# Reshaping a minibinder against sarcosine oxidase subunit gamma

Our target is sarcosine oxidase subunit gamma from Elioraea: MEQIETGELAWRLAIEQRSGIETAVLEGTEVSGARLRIMVMPPGGESVLLEVEGLAWPLGEGQNHAVALRLPSGARWPAHLRFVGAETMQVTVPLHGQRLLAGLRAARWVRIEHHEHLLMLTLPPRSAVDALQALATGYRPGGAAASPVAACPG

We start from this minibinder: MPEYRFIASSPLSDEVQRVLAELGRRAAAFLESDPEYRELVLRYPNLRVYVRFFRNDDDPDTVDVILQLVFRDEEGRRRLRSYFVTATPRR

Predicted structure:
């Protein structure tokens, strides 16, 4: 007789500084023990990153790899994976951060593909991703006066 | 022999629990018949198996089943090996 556990993993939402850039972060621990983050870096053409910490994925030489993201909808996006440490990787879809975020909002899992190598990750529920989007937008009402980091006079 | 944990996103009625338990048994049988899994279990005695159930949004009669093998490699680093199965409960 199998014991089937129920419940959602806890997800934390915060604004964090990353390399001097305010970043909206949705973070949780995947059932494997790896830490998963969805990060929205500053507004305007905004970067969206999927970060996995505490998980090794030996893909051979180099720190940068072309990969694909596969979603339950059947959507498949070319993506970039970068190892930022032995057990930390970041995945981005350049120029399509908001589309990636929308896809992750609608998905309960994502598959990262590199040739025949597959890595499946479980994702936060839609309500958590909606909260991330609201935090990223609302934390900067009127664009958090996006002007104050603005231009230096000559 | 490895520890299995079966996980669903929401509370289960008795009927849904019986359905998912059947799918979990089928998923475990699939996994235990796989030569690659057998090799990993022999090689990594600390291996654990997580079986996750998700309702398929495109077909409510099917269930997505994610099998995650978690182990520490020879260098102490956490590794994840994944399998994906879409299953329809028995009628």
């Amino acid at each position: 007789m199998e014991q089937i556990e129920t419940g959602e993993l806890a997800w934390r939402l915060a604004i964090e500084q990353r390399s001097g850039i305010e970043t909206a972060v949705l973070e949780g621990t995947e059932v494997s023990g790896a830490r998963l983050r969805i990060m929205v870096m500053p507004p305007g053409g905004e970067s969206v990153l999927l970060e996995v910490e505490g998980l090794a994925w030996p893909l051979g030489e180099g720190q940068n790899h072309a990969v694909a993201l596969r979603l339950p909808s059947g959507a498949r996006w070319p993506a970039h994976l970068r190892f930022v440490g032995a057990e930390t990787m970041q995945v981005t879809v350049p120029l399509h951060g908001q589309r990636l975020l929308a896809g992750l909002r609608a998905a309960r899992w994502v598959r990262i593909e590199h040739h025949e190598h597959l890595l499946m990750l479980t994702l936060p529920p839609r309500s958590a991703v909606d909260a991330l989007q609201a935090l990223a937008t609302g934390y900067r009402p009127g664009g958090a006066a996006a002007s104050p980091v603005a231009a230096c006079p000559g | 022999m490895p520890e299995y944990r079966f996980i669903a996103s929401s509370p289960l009625s008795d009927e849904v629990q019986r359905v998912l338990a059947e799918l979990g048994r089928r998923a475990a049988a699939f996994l235990e018949s796989d030569p690659e899994y057998r090799e990993l279990v022999l090689r990594y005695p600390n291996l654990r198996v997580y079986v996750r159930f998700f309702r398929n949004d495109d077909d409510p009669d099917t269930v997505d089943v994610i099998l995650q093998l978690v182990f520490r490699d020879e260098e102490g680093r956490r590794r994840l090996r994944s399998y994906f199965v879409t299953a329809t409960p028995r009628r």

Every structure and binding effect here is predicted by computation; none is measured.

## Trial 1: R to D at position 5, F to M at position 84

This pair is predicted to weaken binding greatly. In the starting binder, R5 forms a salt bridge with target E5, and F84 rests against target W109 and M120. Aspartate may repel E5, and methionine gives up an aromatic face, but the model cannot place the variant reliably, so we cannot apportion blame.

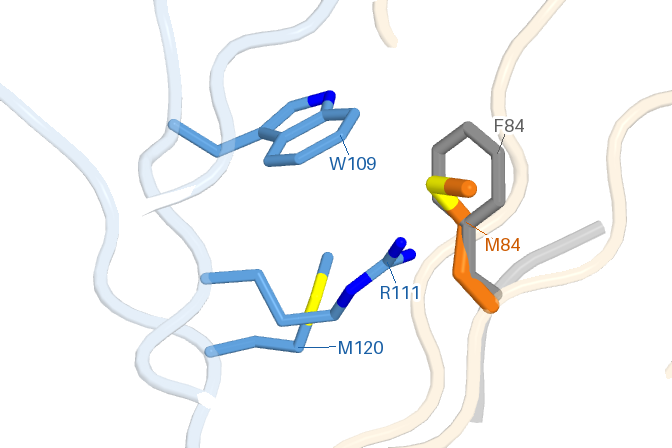
F to M at position 84, with the old side chain gray, the new one orange, and target W109, R111 and M120 blue. Here and below, any dashes link polar atoms that lie close in one sampled model; the discussion ignores those that don't recur across predictions.

## Trial 2: A to Y at position 8, R to V at position 25, F to Y at position 84

The modelled interaction gets much weaker, with no dependable arrangement. Binder A8 originally pairs its backbone with target E5, where tyrosine may be too bulky. Valine cannot keep R25's salt bridge to target E2, and position 84 adds a hydroxyl near target W109. Any of these could matter.

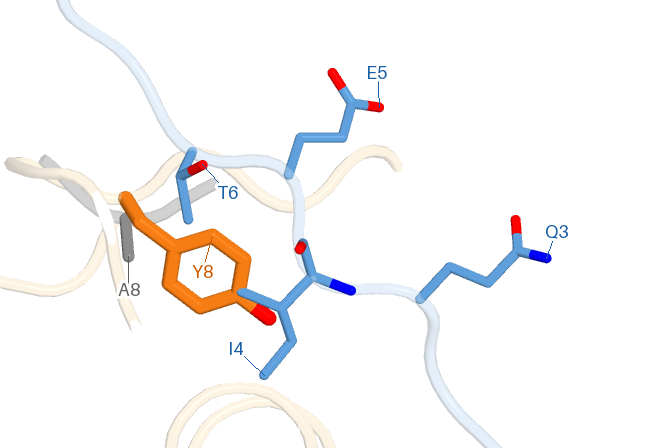
A to Y at position 8, overlaid on the earlier pose beside target I4, E5 and T6.

## Trial 3: R to M at position 52, R to I at position 72, S to F at position 82

By the model, this variant is far less likely to bind, and its placement is uncertain. Binder R52 and S82 hydrogen-bond to target T122 and the M120 backbone respectively, while R72 has no stable partner. Hydrophobic replacements would presumably forfeit those bonds.

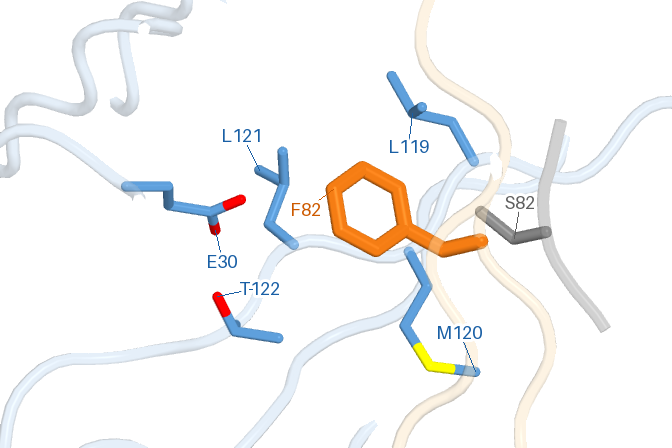
S to F at position 82, near target L119, M120 and L121.

## Trial 4: I to Y at position 7, R to H at position 52

Predicted binding weakens. Both new side chains still touch target V31, and the tyrosine adds a hydrogen bond to target E5. Histidine, however, meets target T122 without arginine's hydrogen bond. We cannot separate the two effects.

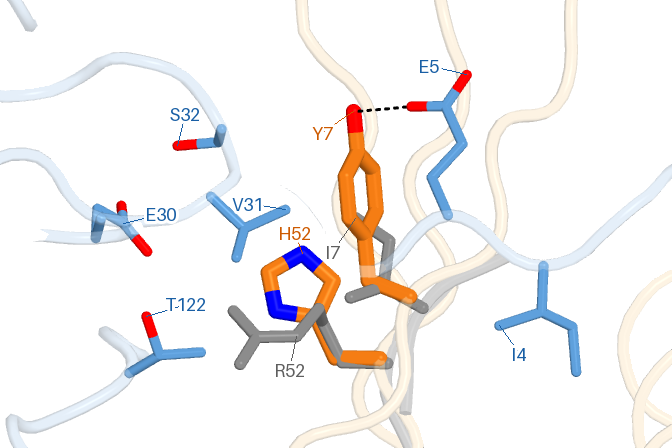
I to Y at position 7 and R to H at position 52, with target E5, V31 and T122.

## Trial 5: R to T at position 52

This mutation is predicted to strengthen binding greatly, and it gives us a new running best. On the binder's second strand, threonine keeps contact with target T122 but gives up the hydrogen bond and the contact with V31. Nearby, binder Q68 now reaches target S32. Perhaps a compact, strand-favoring side chain fits better here than a long one; the hydrogen bond appears dispensable.

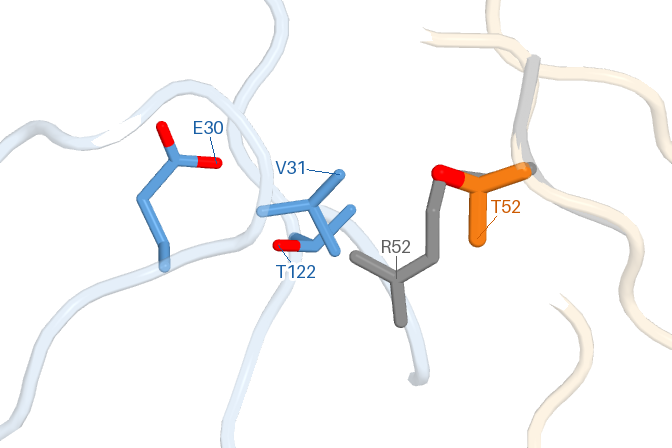
R to T at position 52, beside target E30, V31 and T122.

## Trial 6: S to W at position 9, I to W at position 66, L to W at position 80

The three tryptophans make binding far less likely, by the model. Binder W9 and W80 touch more of the target than their predecessors, while W66 trades target W109 for V31. Binder Q68 loses its contacts with target E30 and S32. The added bulk may disturb an existing fit.

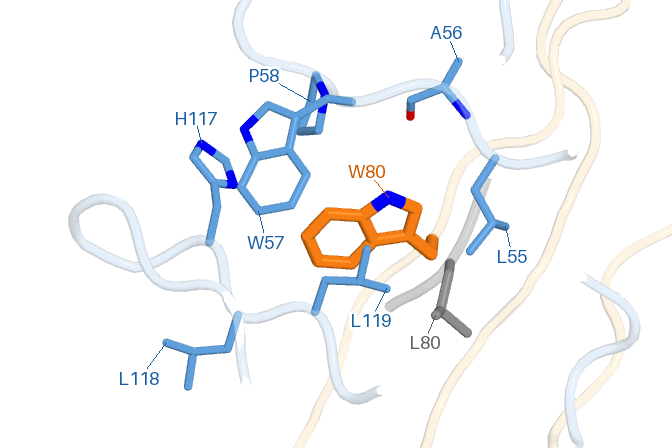
L to W at position 80, among target L55, W57, P58 and L119.

## Trial 7: F to I at position 53

Here the modelled interaction gets weaker. Neither side chain at this second-strand position steadily touches the target, so contacts do not explain it. Phenylalanine may support the binder's own fold.

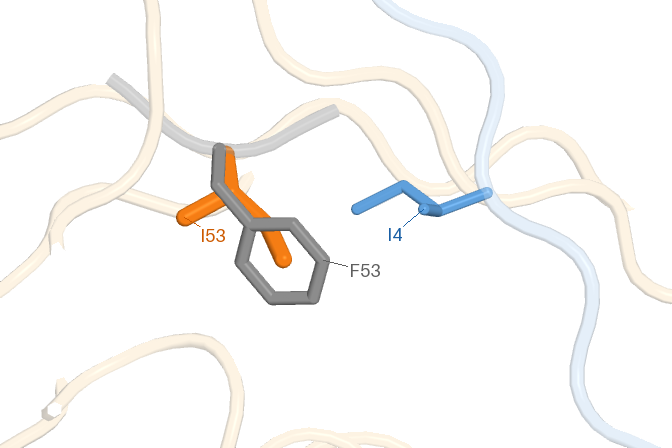
F to I at position 53, with target I4.

## Trial 8: R to G at position 78

We get weaker predicted binding. On the binder's fourth strand, arginine hydrogen-bonds to the backbone of target S32 and G54 and lies against G33 and L55. Glycine retains only the backbone pairing with target A56, suggesting that the long side chain is a useful anchor.

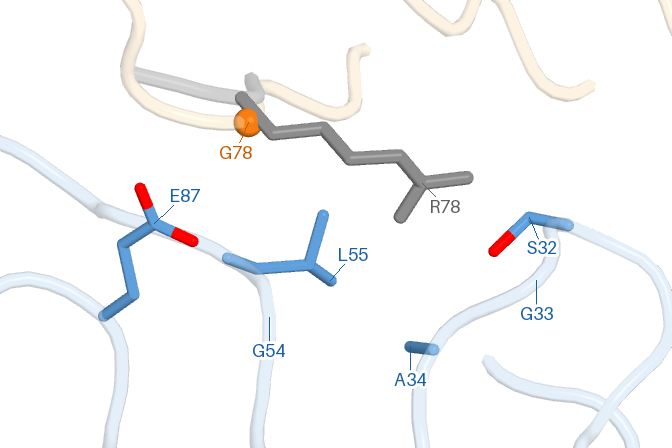
R to G at position 78, near target S32, G33, G54 and L55.

## Trial 9: Y to V at position 37, F to H at position 54, R to F at position 79

This combination is less likely to bind, by the model. Binder F54 touches target R108, W109 and T122, whereas histidine keeps only R108. Position 79 stays against target A56 and P58, and position 37 has no regular partner. Lost packing at 54 is a plausible but unisolated cause.

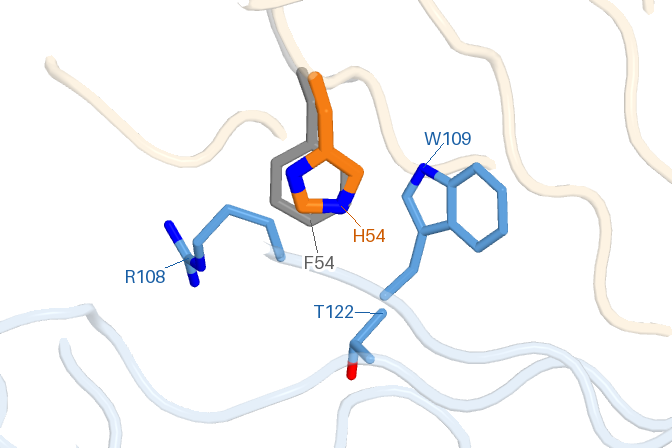
F to H at position 54, beside target R108, W109 and T122.

## Trial 10: F to R at position 54, V to Y at position 70

Together, these are predicted to weaken binding. Arginine swaps phenylalanine's packing for a hydrogen bond to the target L123 backbone, and tyrosine adds one to target S32. Meanwhile, binder I66 loses target W109 and M120. The new polar contacts may not repay the lost hydrophobic ones.

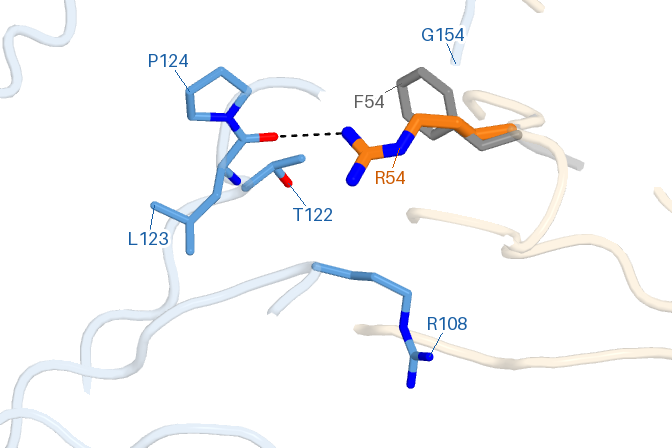
F to R at position 54, with the old binder overlaid on the new pose near target R108, T122 and L123.

## Trial 11: P to E at position 11, R to P at position 55, D to E at position 57

The modelled interaction gets stronger, and all three mutations join T52 in the running best. Two binder loop positions that only grazed the target now engage it: E11 forms a salt bridge with target R108, and E57 hydrogen-bonds to the target S73 backbone. Position 55 makes no lasting contact either way. Glutamate's reach may help, though proline could contribute by shaping the chain.

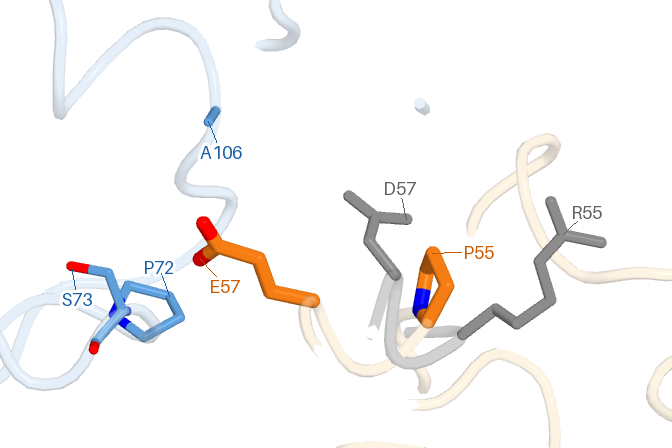
D to E at position 57 and R to P at position 55, with target P72, S73 and A106.

## Trial 12: D to W at position 64, S to I at position 82

Predicted binding falls sharply, leaving no trustworthy pose. In the running best, D64 hydrogen-bonds to target W109, and S82 to the target M120 backbone. Larger, greasier residues may both break those bonds and crowd the interface.

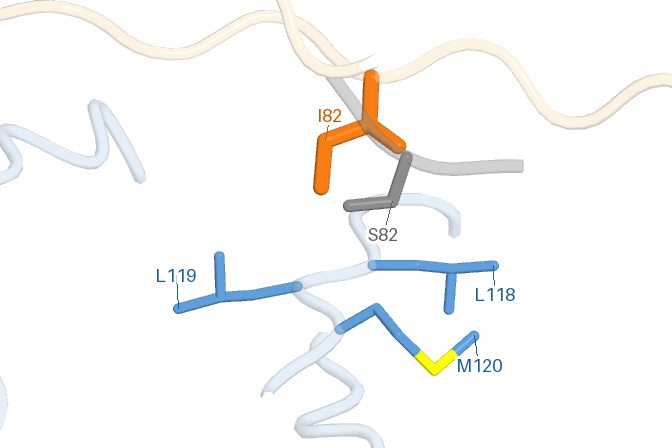
S to I at position 82, near target L118, L119 and M120.

## Trial 13: E to P at position 3

The model finds this variant about as likely to bind, so the running best stays. That fits a binder loop position where neither residue consistently meets the target.

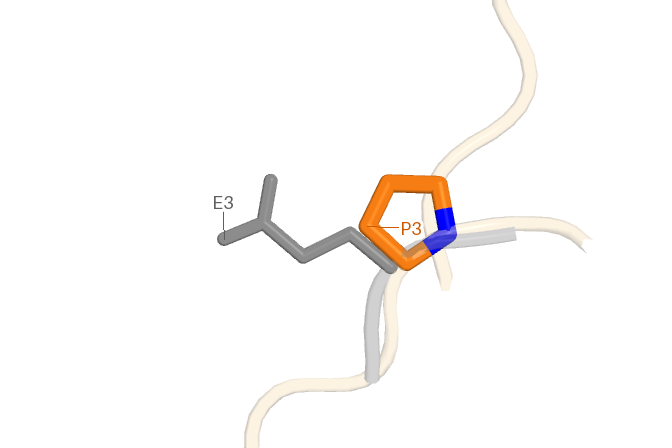
E to P at position 3, with no target residue close enough to draw.

## Trial 14: S to P at position 10, Y to F at position 50

Predicted binding is essentially unchanged, and neither mutation is kept. Binder position 10 only brushes the target in both designs. Phenylalanine preserves tyrosine's contacts with target V31 and S32, suggesting that the hydroxyl adds little.

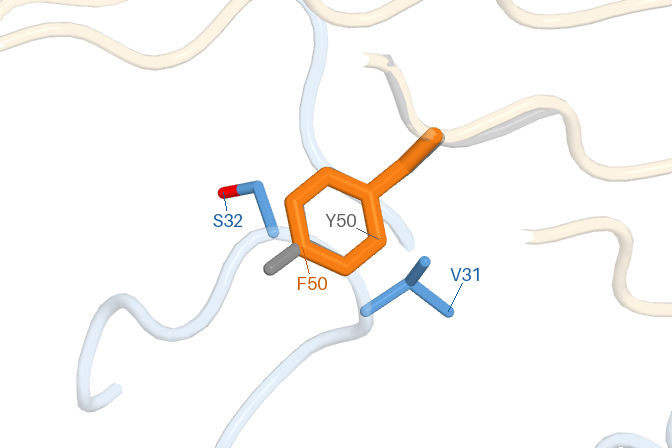
Y to F at position 50, beside target V31 and S32.

## Trial 15: I to V at position 7, F to H at position 54, Q to N at position 68

The modelled interaction becomes far weaker, and no reliable complex emerges. Binder Q68 hydrogen-bonds to target E30 and the M120 backbone, a span asparagine may not cover. The other mutations also shrink side chains, those facing target V31, R108 and T122.

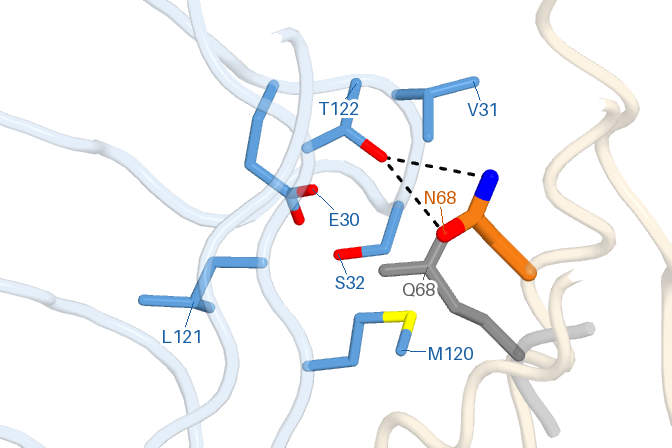
Q to N at position 68, near target E30, S32 and M120.

## Trial 16: Q to R at position 68, F to H at position 84

This pair is predicted to strengthen binding and enters the running best. On the binder's third strand, arginine keeps the bond to the target M120 backbone, forms a salt bridge with E30, hydrogen-bonds to T122 and touches V31. Histidine stays against target W109 and M120 while adding a hydrogen bond to R111. Either gain, or both, may outweigh losses that include binder E11's salt bridge and T52's contact with target T122.

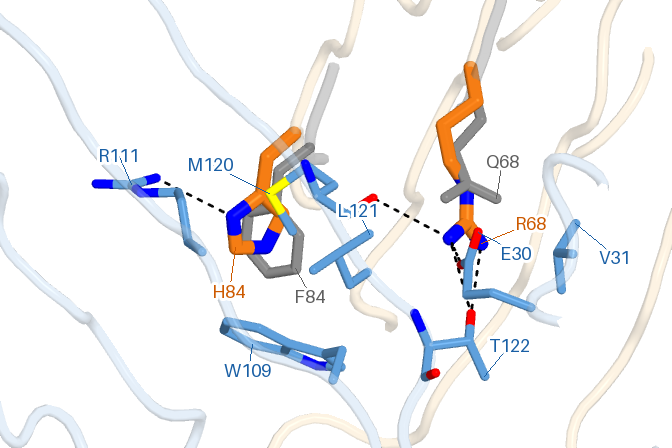
Q to R at position 68 and F to H at position 84, with target E30, W109, R111, M120 and T122.

## Trial 17: F to H at position 54

Alone, this mutation makes the design much less likely to bind, by the model. Phenylalanine lies against target R108 and W109, while histidine keeps only W109. The site seems to prefer the larger, nonpolar ring, consistent with every earlier replacement here.

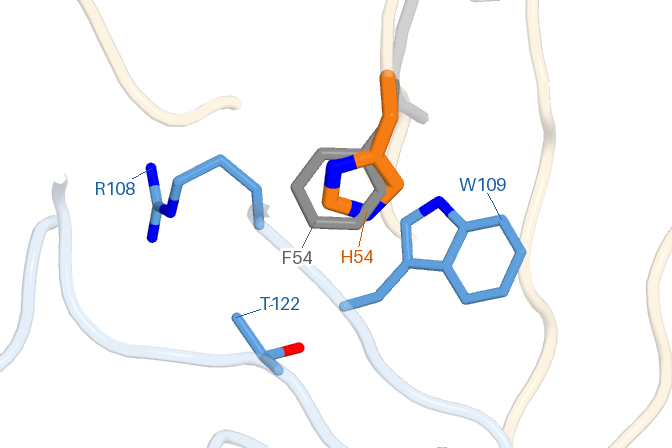
F to H at position 54, near target R108, W109 and T122.

## What this target wants from a binder

The overall best carries the mutations of trials 5, 11 and 16 and is predicted to bind far better than the start: MPEYRFIASSELSDEVQRVLAELGRRAAAFLESDPEYRELVLRYPNLRVYVTFFPNEDDPDTVDVILRLVFRDEEGRRRLRSYHVTATPRR

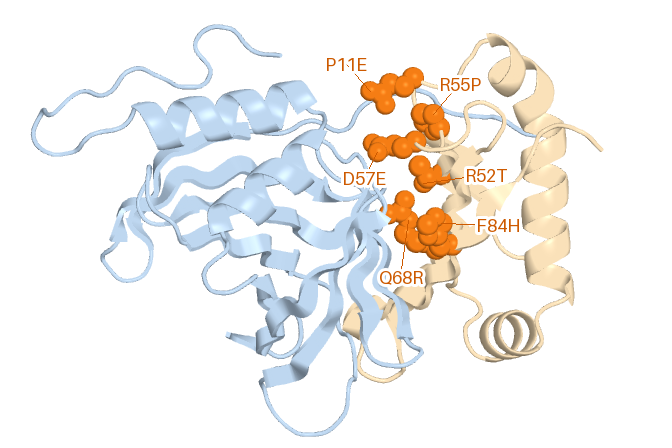
The final complex, with the target pale blue, the binder pale orange and the changed side chains as orange spheres.

The predictions favor an interface carried by the binder's strands. They keep phenylalanine at 54 against target R108 and W109, and arginine at 78 reaching the target backbone. They prefer compact threonine at 52 and, as a pair, arginine at 68 facing target E30 and histidine at 84 facing R111. Glutamates at 11 and 57 with proline at 55 are supported only as a group. Hydrophobic I66 and L80, small polar S82, and backbone pairing with target E5 and A56 all persist.

The model argues against polar replacements at 54, glycine at 78 and isoleucine at 53. More tentatively, since those mutations came in combinations, it discourages extra bulk at 64, 66, 80 and 82.